User: The target is a MobA-like NTP transferase domain-containing protein from Bacillota.

Target sequence: MDIALIYMASGRGRRFGSNKLLYALNGRPLYQYGFIQLQEAARLLHRQEDMCCRLWVVSPYEEILDWCRKQGACVQKNSQAAEGMAASVRLGTACAGTAGAYAFFAADQPFIQGQTIVFFLRGFIRSGRSLGCMACGPRKGNPAIFLARYRPKLLALQGDTGGRQILRDHSEEVWYFSAAAEELQDIDTREDLKQALKML

Starting nanobody, numbered sequentially: QVQLQESGGGLVQAGGSLRLSCVASGRISDDDIMVWFRQAPGKERKFVAAILDGETLYAESVKGRFTISRDNAKNTVHLQMNSLKPEDTAVYYCHSNLAKSGGEYWGKGTQVTVSS

In silico complex, binder last:
Amino acid sequence: MDIALIYMASGRGRRFGSNKLLYALNGRPLYQYGFIQLQEAARLLHRQEDMCCRLWVVSPYEEILDWCRKQGACVQKNSQAAEGMAASVRLGTACAGTAGAYAFFAADQPFIQGQTIVFFLRGFIRSGRSLGCMACGPRKGNPAIFLARYRPKLLALQGDTGGRQILRDHSEEVWYFSAAAEELQDIDTREDLKQALKML
Amino acid sequence: QVQLQESGGGLVQAGGSLRLSCVASGRISDDDIMVWFRQAPGKERKFVAAILDGETLYAESVKGRFTISRDNAKNTVHLQMNSLKPEDTAVYYCHSNLAKSGGEYWGKGTQVTVSS
Repeated sequence: MDIALIYMASGRGRRFGSNKLLYALNGRPLYQYGFIQLQEAARLLHRQEDMCCRLWVVSPYEEILDWCRKQGACVQKNSQAAEGMAASVRLGTACAGTAGAYAFFAADQPFIQGQTIVFFLRGFIRSGRSLGCMACGPRKGNPAIFLARYRPKLLALQGDTGGRQILRDHSEEVWYFSAAAEELQDIDTREDLKQALKML
Repeated sequence: QVQLQESGGGLVQAGGSLRLSCVASGRISDDDIMVWFRQAPGKERKFVAAILDGETLYAESVKGRFTISRDNAKNTVHLQMNSLKPEDTAVYYCHSNLAKSGGEYWGKGTQVTVSS
């Protein structure tokens, strides 16, 4: 199966007061943590010859695009990032073109692990389900994956909800992957950063 | 509809071993992800280990000490826990998102207590 991996690095960090994705966490900008793990996951899946994975990065920030391009990722500038999450999902889906599935990853989750991403993607394919997302108890979040038949719905998304609305509207078709709580943890505030430093 | 039941917990001294079992009331297969979680008093539930079609994933804190395995003929998943430490004290939960049934299932848990 051909899977588009879409790394969404468009968040503004409203409650953070500045661009949270560029803030250094233990000497490394926040957006790089998840990217490195996602790139490693793609490498592992390719070596096993089970799946073909291509990585796209969507961001309004030229610094993020430049760095990710140098790492070998395809990049796409998101000049509509201020409109909300749906703009990032639409753009990522469009720039990835035709694929068997579309998987979306958040750039503010610094503790997600490449091996966990591998299990999520392989488990989804084996599930035979058409939608999937990562969860811990009642908490559901990214990554999330959508089979190709959802491409029209992904391209039609509006507002701030992103792909979450599709998952809610088709909840009986969702496969849930249970992961450690820290892997789903995102960074939204400066207090979140302080707690994240303690976890390193 | 599937039910999961853990067993094999108990009290053990540090450095000791325990083997947990999780029996499913319905059929499980190599396409199903089987997971062990644990929860210490007052803390969040934490991932321990997962198995999918012979491939395994471990939390860093248990790597090299714990081994997950499955016996599909008996609808059972095992967690072999060696070199136990007091920080391994927790209720251990078996979990699965069964691929074909579309359900998410949790066991009731089994207590593991490691004394110094």

Expert: All structures and outcomes here are computed rather than measured, and real binding may differ.

User: The first mutant combines D31E and K100G. The binder's Asp31, in CDR1, forms a salt bridge with the target's Arg126, while Lys100, in CDR3, has no steady contact. Does the modelled complex tighten or loosen?

Expert: It loosens, and the model cannot place the binder reliably. Glutamate keeps the charge but reaches farther, and glycine makes a loop more flexible; either could be responsible. The starting design remains the baseline.

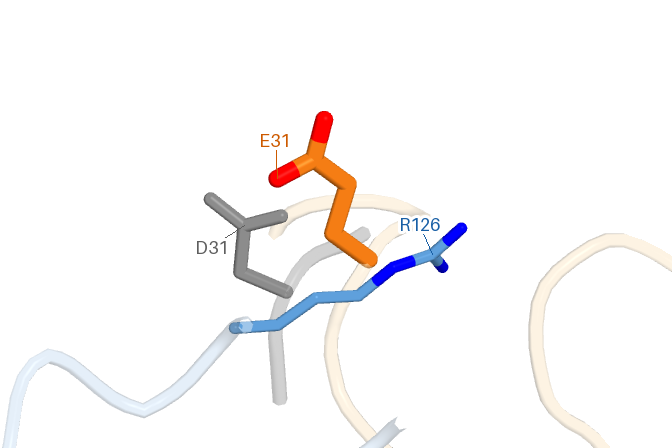
The binder's D31E change near the target's Arg126, with the old side chain gray, the new one orange and the target blue. Here and below, any dashes link polar atoms that lie close in one sampled model; only those that persist from model to model count as bonds in the text.

User: Next is K100G with E104Q. In CDR3, Lys100 has no lasting partner and Glu104 only grazes the target's Ser178. Does this disrupt association?

Expert: Yes, predicted association is disrupted, again with no dependable pose. Such sparse contacts don't explain why. Both mutants so far share K100G, but neither isolates it.

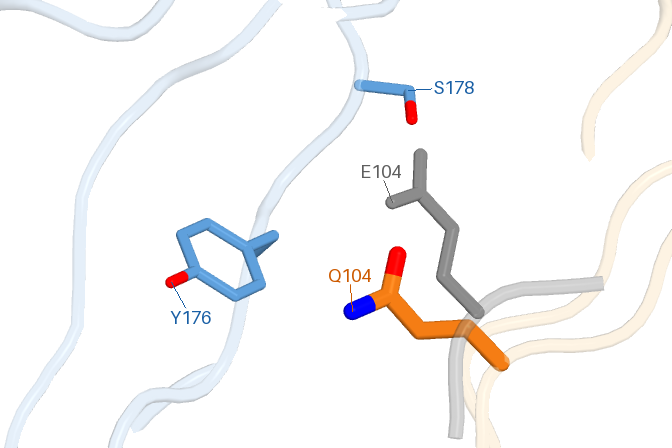
E104Q beside the target's Tyr176 and Ser178.

User: Leu57, in CDR2, rests against Gln115 and Phe119 on a target helix. With L57K, does the binder become less sticky?

Expert: Yes, it is predicted to be less sticky, and its placement becomes uncertain. Lysine probably puts a charge where the aromatic ring favors a nonpolar neighbor.

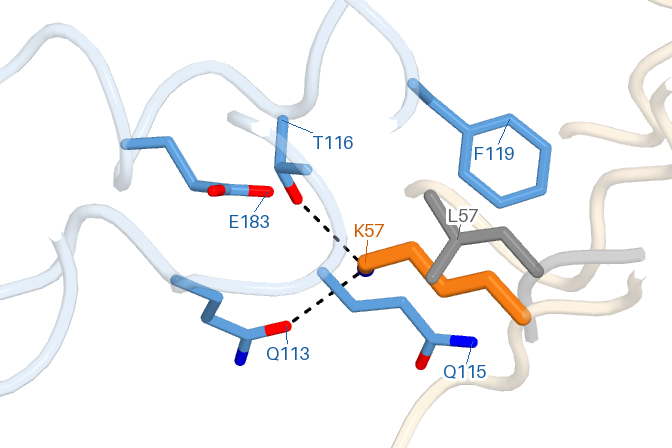
L57K with the target's Gln115, Thr116 and Phe119.

User: In CDR1, Asp30 brushes the target's Arg126 and Asp31 pairs with its charge. Do D30L and D31N together make the binder less effective?

Expert: No, it is about equally effective in the model, so the baseline stays. Leu30 remains peripheral, while Asn31 lies against Arg126 and hydrogen bonds to it. A neutral polar group seems able to stand in for the salt bridge.

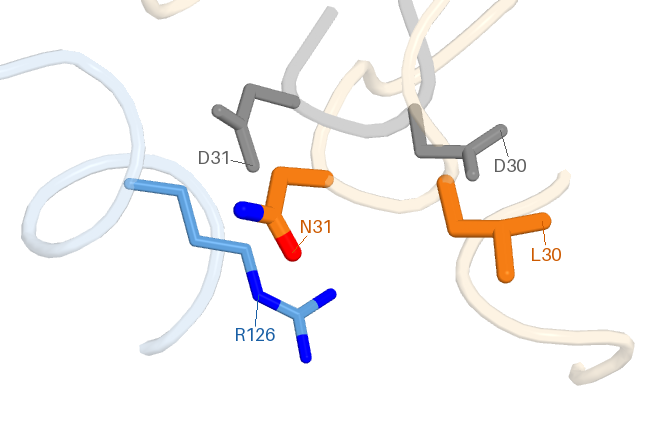
D30L and D31N near the target's Arg126.

User: Now take D31E with L52M. Asp31 has its salt bridge to the target's Arg126, and Leu52, in CDR2, packs against Phe119, Arg122 and Arg126. What is the predicted binding consequence?

Expert: Improvement, and a large one. Glu31 lies against Arg126, with a backbone hydrogen bond replacing the salt bridge. Met52 keeps Phe119 and Arg122 but leaves Arg126.

Elsewhere, the binder's Asp53 gains a salt bridge to Arg122, Glu55 hydrogen bonds to Gln115, and framework Phe47 reaches Ala179. Asp53 stops packing against Arg126, and His95 loses the target's Ser178. Flexible, unbranched methionine may let CDR2 settle better against the helix, though this mutant cannot separate the two changes. Both enter the baseline.

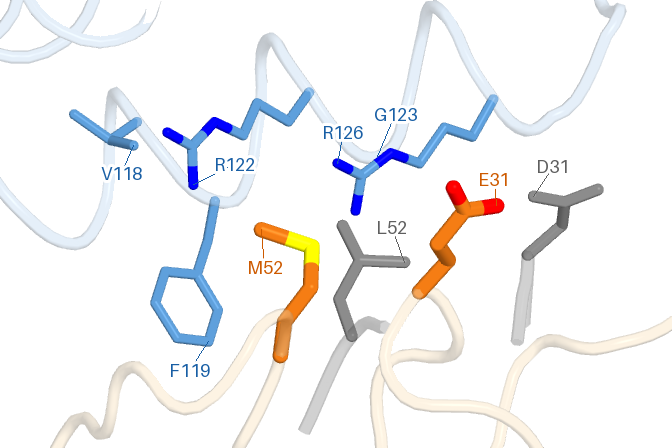
L52M and D31E with the target's Phe119, Arg122 and Arg126.

User: Gly103, in CDR3, has no steady contact with the target. Would G103D bind weaker than the baseline, or stronger?

Expert: Stronger, the model predicts. Asp103 forms a salt bridge with Arg129 in a target loop. New hydrogen bonds also join the binder's Lys63 to Gln113, Asn97 to Trp175, and the Gly102 backbone to that of Ser127. The charge pair probably anchors CDR3, and G103D joins the baseline.

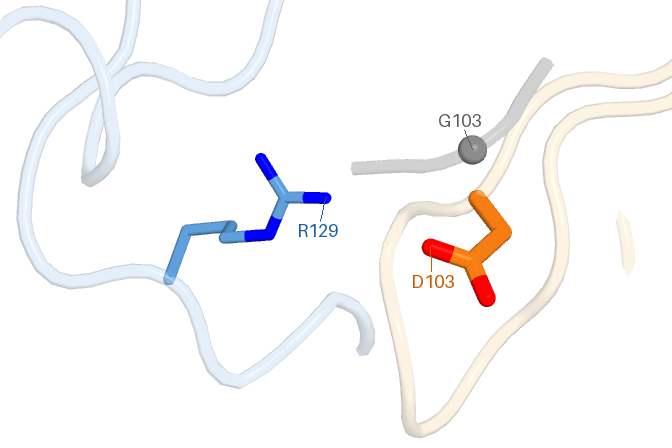
G103D near the target's Arg129, with the old binder laid onto the new pose.

User: Ile33, in CDR1, sits against the target's Phe119, Trp175 and Phe177. Leu57 now touches Gln115, Thr116, Phe119 and Phe177. Does I33P with L57A tighten or loosen the complex?

Expert: It loosens the modelled complex greatly, leaving no trustworthy pose. Both changes shrink side chains that cover the target's aromatic patch, which probably leaves it poorly filled.

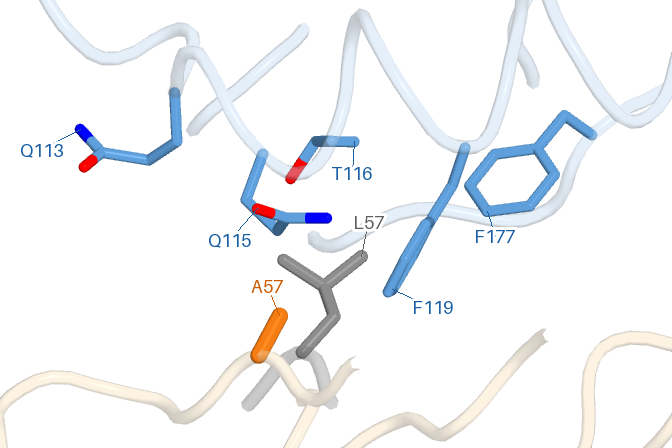
L57A with the target's Gln115, Thr116, Phe119 and Phe177.

User: What about I51S with L57M? In CDR2, Ile51 only skims the target's Phe119, while Leu57 packs against that ring and its neighbors. Is association disrupted?

Expert: Yes, severely in the prediction, and the binder has no clear placement. Methionine is nonpolar but lacks leucine's branched shape, and serine at 51 might remove support within the nanobody. Either could account for it.

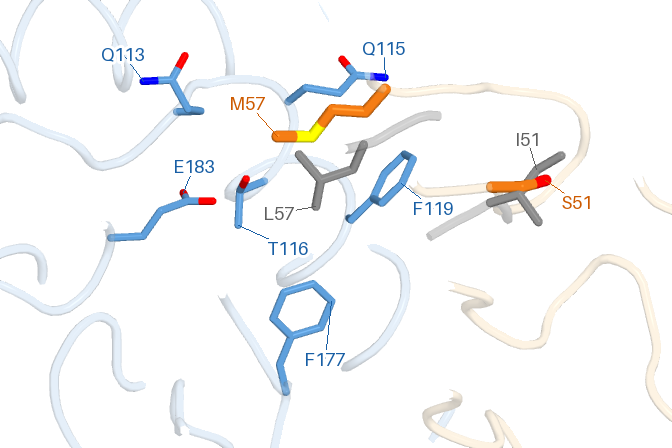
L57M and I51S near the target's Gln115, Phe119 and Phe177.

User: The same residues, Ile51 at the edge of the target's Phe119 and Leu57 against it, now take I51L and L57R. Is the binder less sticky?

Expert: Yes, far less sticky by prediction, with no reliable pose. I51L is chemically mild, so I suspect the long, charged arginine, which would echo lysine at 57. The pairing leaves that unproven.

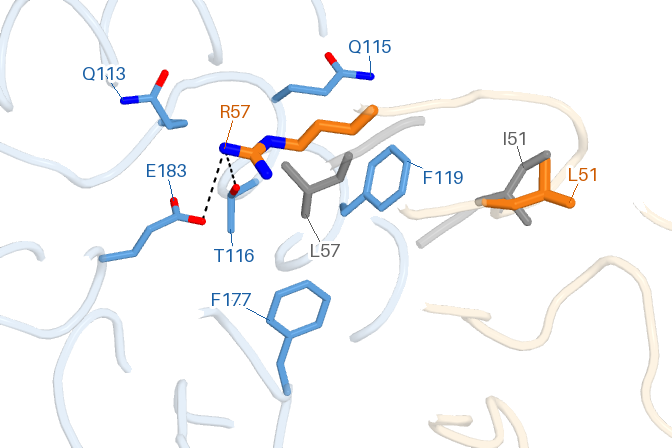
L57R and I51L near the target's Gln115, Phe119 and Phe177.

User: Consider I33T with S101R. Ile33 touches three target aromatics, and Ser101, in CDR3, makes backbone hydrogen bonds to the target's Ser127 and Arg129. Is this mutant less effective at binding?

Expert: Yes, much less effective in the model. Thr33 keeps only Phe119, and Arg101 just grazes Ser127 and Arg129. The hydrogen bonds to the target's Gln113, Gln115 and Trp175 also disappear. Threonine likely covers too little aromatic surface, and arginine may be repelled by Arg129.

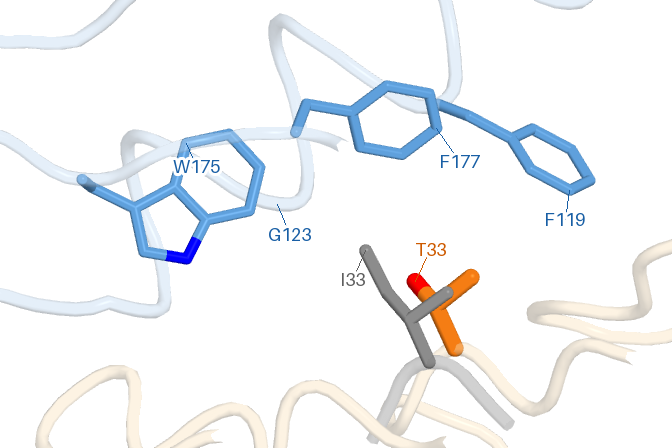
I33T with the target's Phe119, Trp175 and Phe177.

User: Now try I33P alone, replacing the isoleucine against the target's Phe119, Trp175 and Phe177. What is the predicted consequence?

Expert: Decline, and a steep one. Pro33 retains only Phe177. The binder's Met52 gains Arg126 and His95 regains Ser178, but the hydrogen bonds from Lys63 to Gln113, Asn97 to Trp175 and Gly102 to Ser127 are lost. Like threonine, proline seems too small to span the three rings, and it also constrains the backbone.

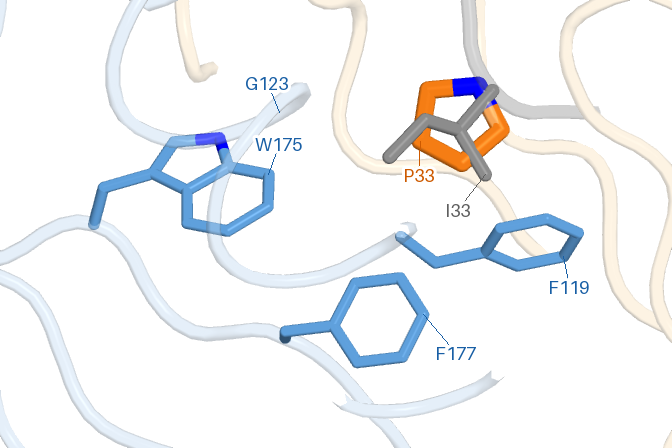
I33P with the target's Phe119, Trp175 and Phe177.

User: In CDR2, Asp53 forms salt bridges with the target's Arg122 and Arg126, and Leu57 sits by Phe119 and Phe177. Would D53N with L57Y bind weaker or stronger?

Expert: Much weaker, most likely, as the model finds no convincing pose. Asparagine removes the charge that pairs with both arginines, and tyrosine may be too bulky for leucine's place. Their shares cannot be separated.

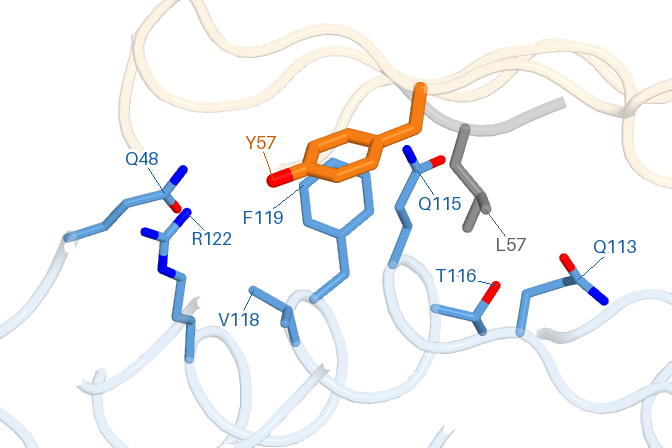
L57Y among the target's Gln115, Thr116, Phe119 and Arg122.

User: Also in CDR2, Ala50 packs against the target's Phe119 and Tyr58 lightly touches Gln113. Do A50K and Y58R together tighten or loosen the complex?

Expert: They loosen the computed complex sharply, and its geometry becomes uncertain. Lysine plausibly crowds Phe119, and extra positive charge may suit this arginine-rich face poorly.

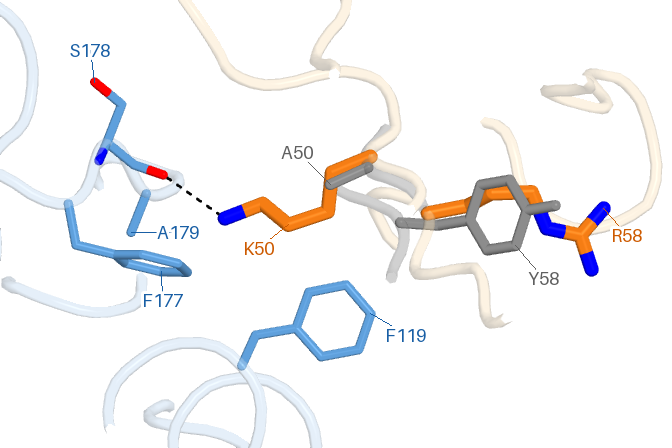
A50K and Y58R near the target's Phe119, Phe177 and Ser178.

User: In CDR3, Asn97 lies against the target's Trp175 and hydrogen bonds to it and to the Tyr176 backbone. Glu104 just brushes Tyr176. Does N97R with E104K disrupt association?

Expert: Yes, predicted association is disrupted, and the binder adopts a different pose. Arg97 rests on the target's Gln113, and Lys104 forms a salt bridge with Glu182. That new pair apparently cannot make up for the lost hold on the target's strand.

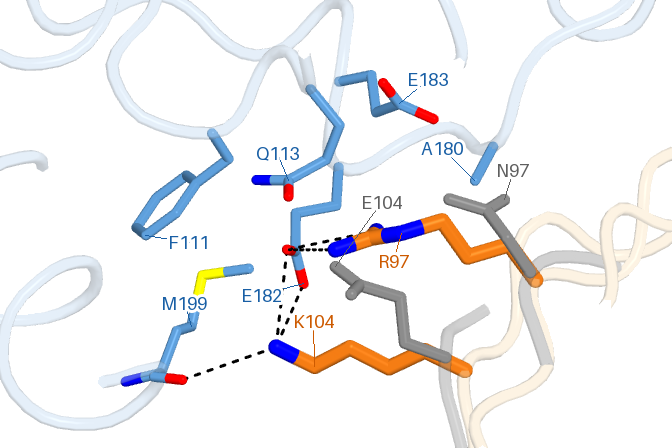
N97R and E104K near the target's Gln113 and Glu182, with the old binder laid onto the new pose.

User: Met52 packs against the target's Phe119 and Arg122. With M52L, which restores the starting residue, is the binder less sticky?

Expert: Yes, it is expected to be far less sticky, with no dependable placement. This single change shows that methionine matters in the current baseline, perhaps because its slender chain fits between those residues better than branched leucine.

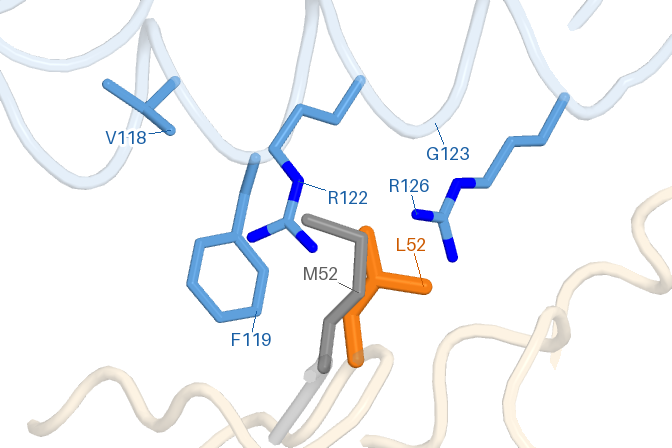
M52L with the target's Phe119, Arg122 and Arg126.

User: Take K100G with S101T. The backbone of Lys100 now hydrogen bonds to that of the target's Arg126, and Ser101 makes backbone bonds to Ser127 and Arg129. Is the binder less effective?

Expert: No, it is predicted to be more effective, and both changes enter the baseline. Gly100 keeps the bond to Arg126, while Thr101 keeps Arg129 but loses Ser127. The contacts don't explain the gain, though removing a positive charge near the target's arginines may help. K100G also appears in two mutants that fare worse, so its effect may depend on the surrounding sequence.

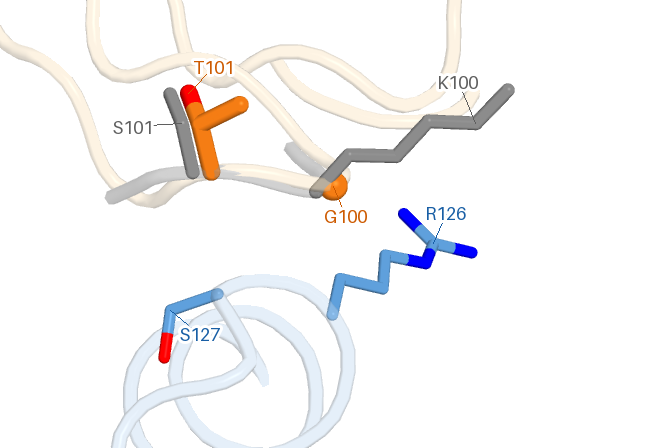
S101T and K100G beside the target's Arg126 and Ser127.

User: Which design is best overall, and what does this target want from a binder?

Expert: The best carries D31E, L52M, K100G, S101T and G103D. It has a confidently modelled interface and is predicted to bind far better than the start.

Final sequence: QVQLQESGGGLVQAGGSLRLSCVASGRISDEDIMVWFRQAPGKERKFVAAIMDGETLYAESVKGRFTISRDNAKNTVHLQMNSLKPEDTAVYYCHSNLAGTGDEYWGKGTQVTVSS

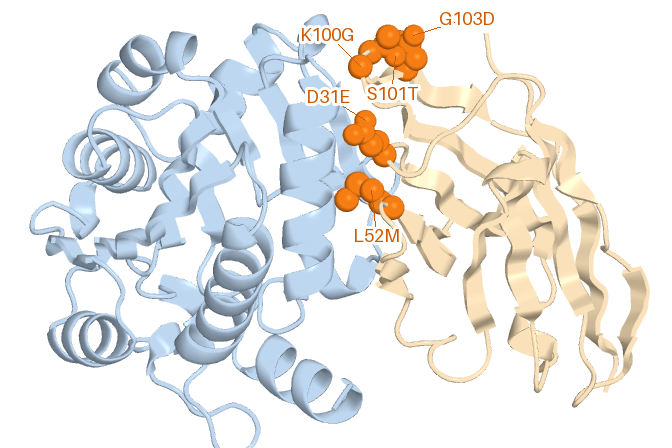
The whole final complex, with the target pale blue, the binder pale orange and the side chains that differ from the start as orange spheres.

The predictions favor nonpolar side chains fitted to the target's Phe119, Trp175 and Phe177: isoleucine at binder position 33, methionine at 52, leucine at 57 and probably a small alanine at 50. Around them, they favor acidic partners for the target's arginines, with Asp53 facing Arg122 and Arg126, and Asp103 facing Arg129. The binder's Asn97 hydrogen bonds to Trp175, and positions 100 to 102 hold the target's Arg126, Ser127 and Arg129 through backbone bonds. Position 31 seems not to need a salt bridge.

They disfavor shrinking Ile33, returning Met52 to leucine, replacing Leu57 and adding positive charge at the interface, although much of the evidence for the last two comes from paired changes.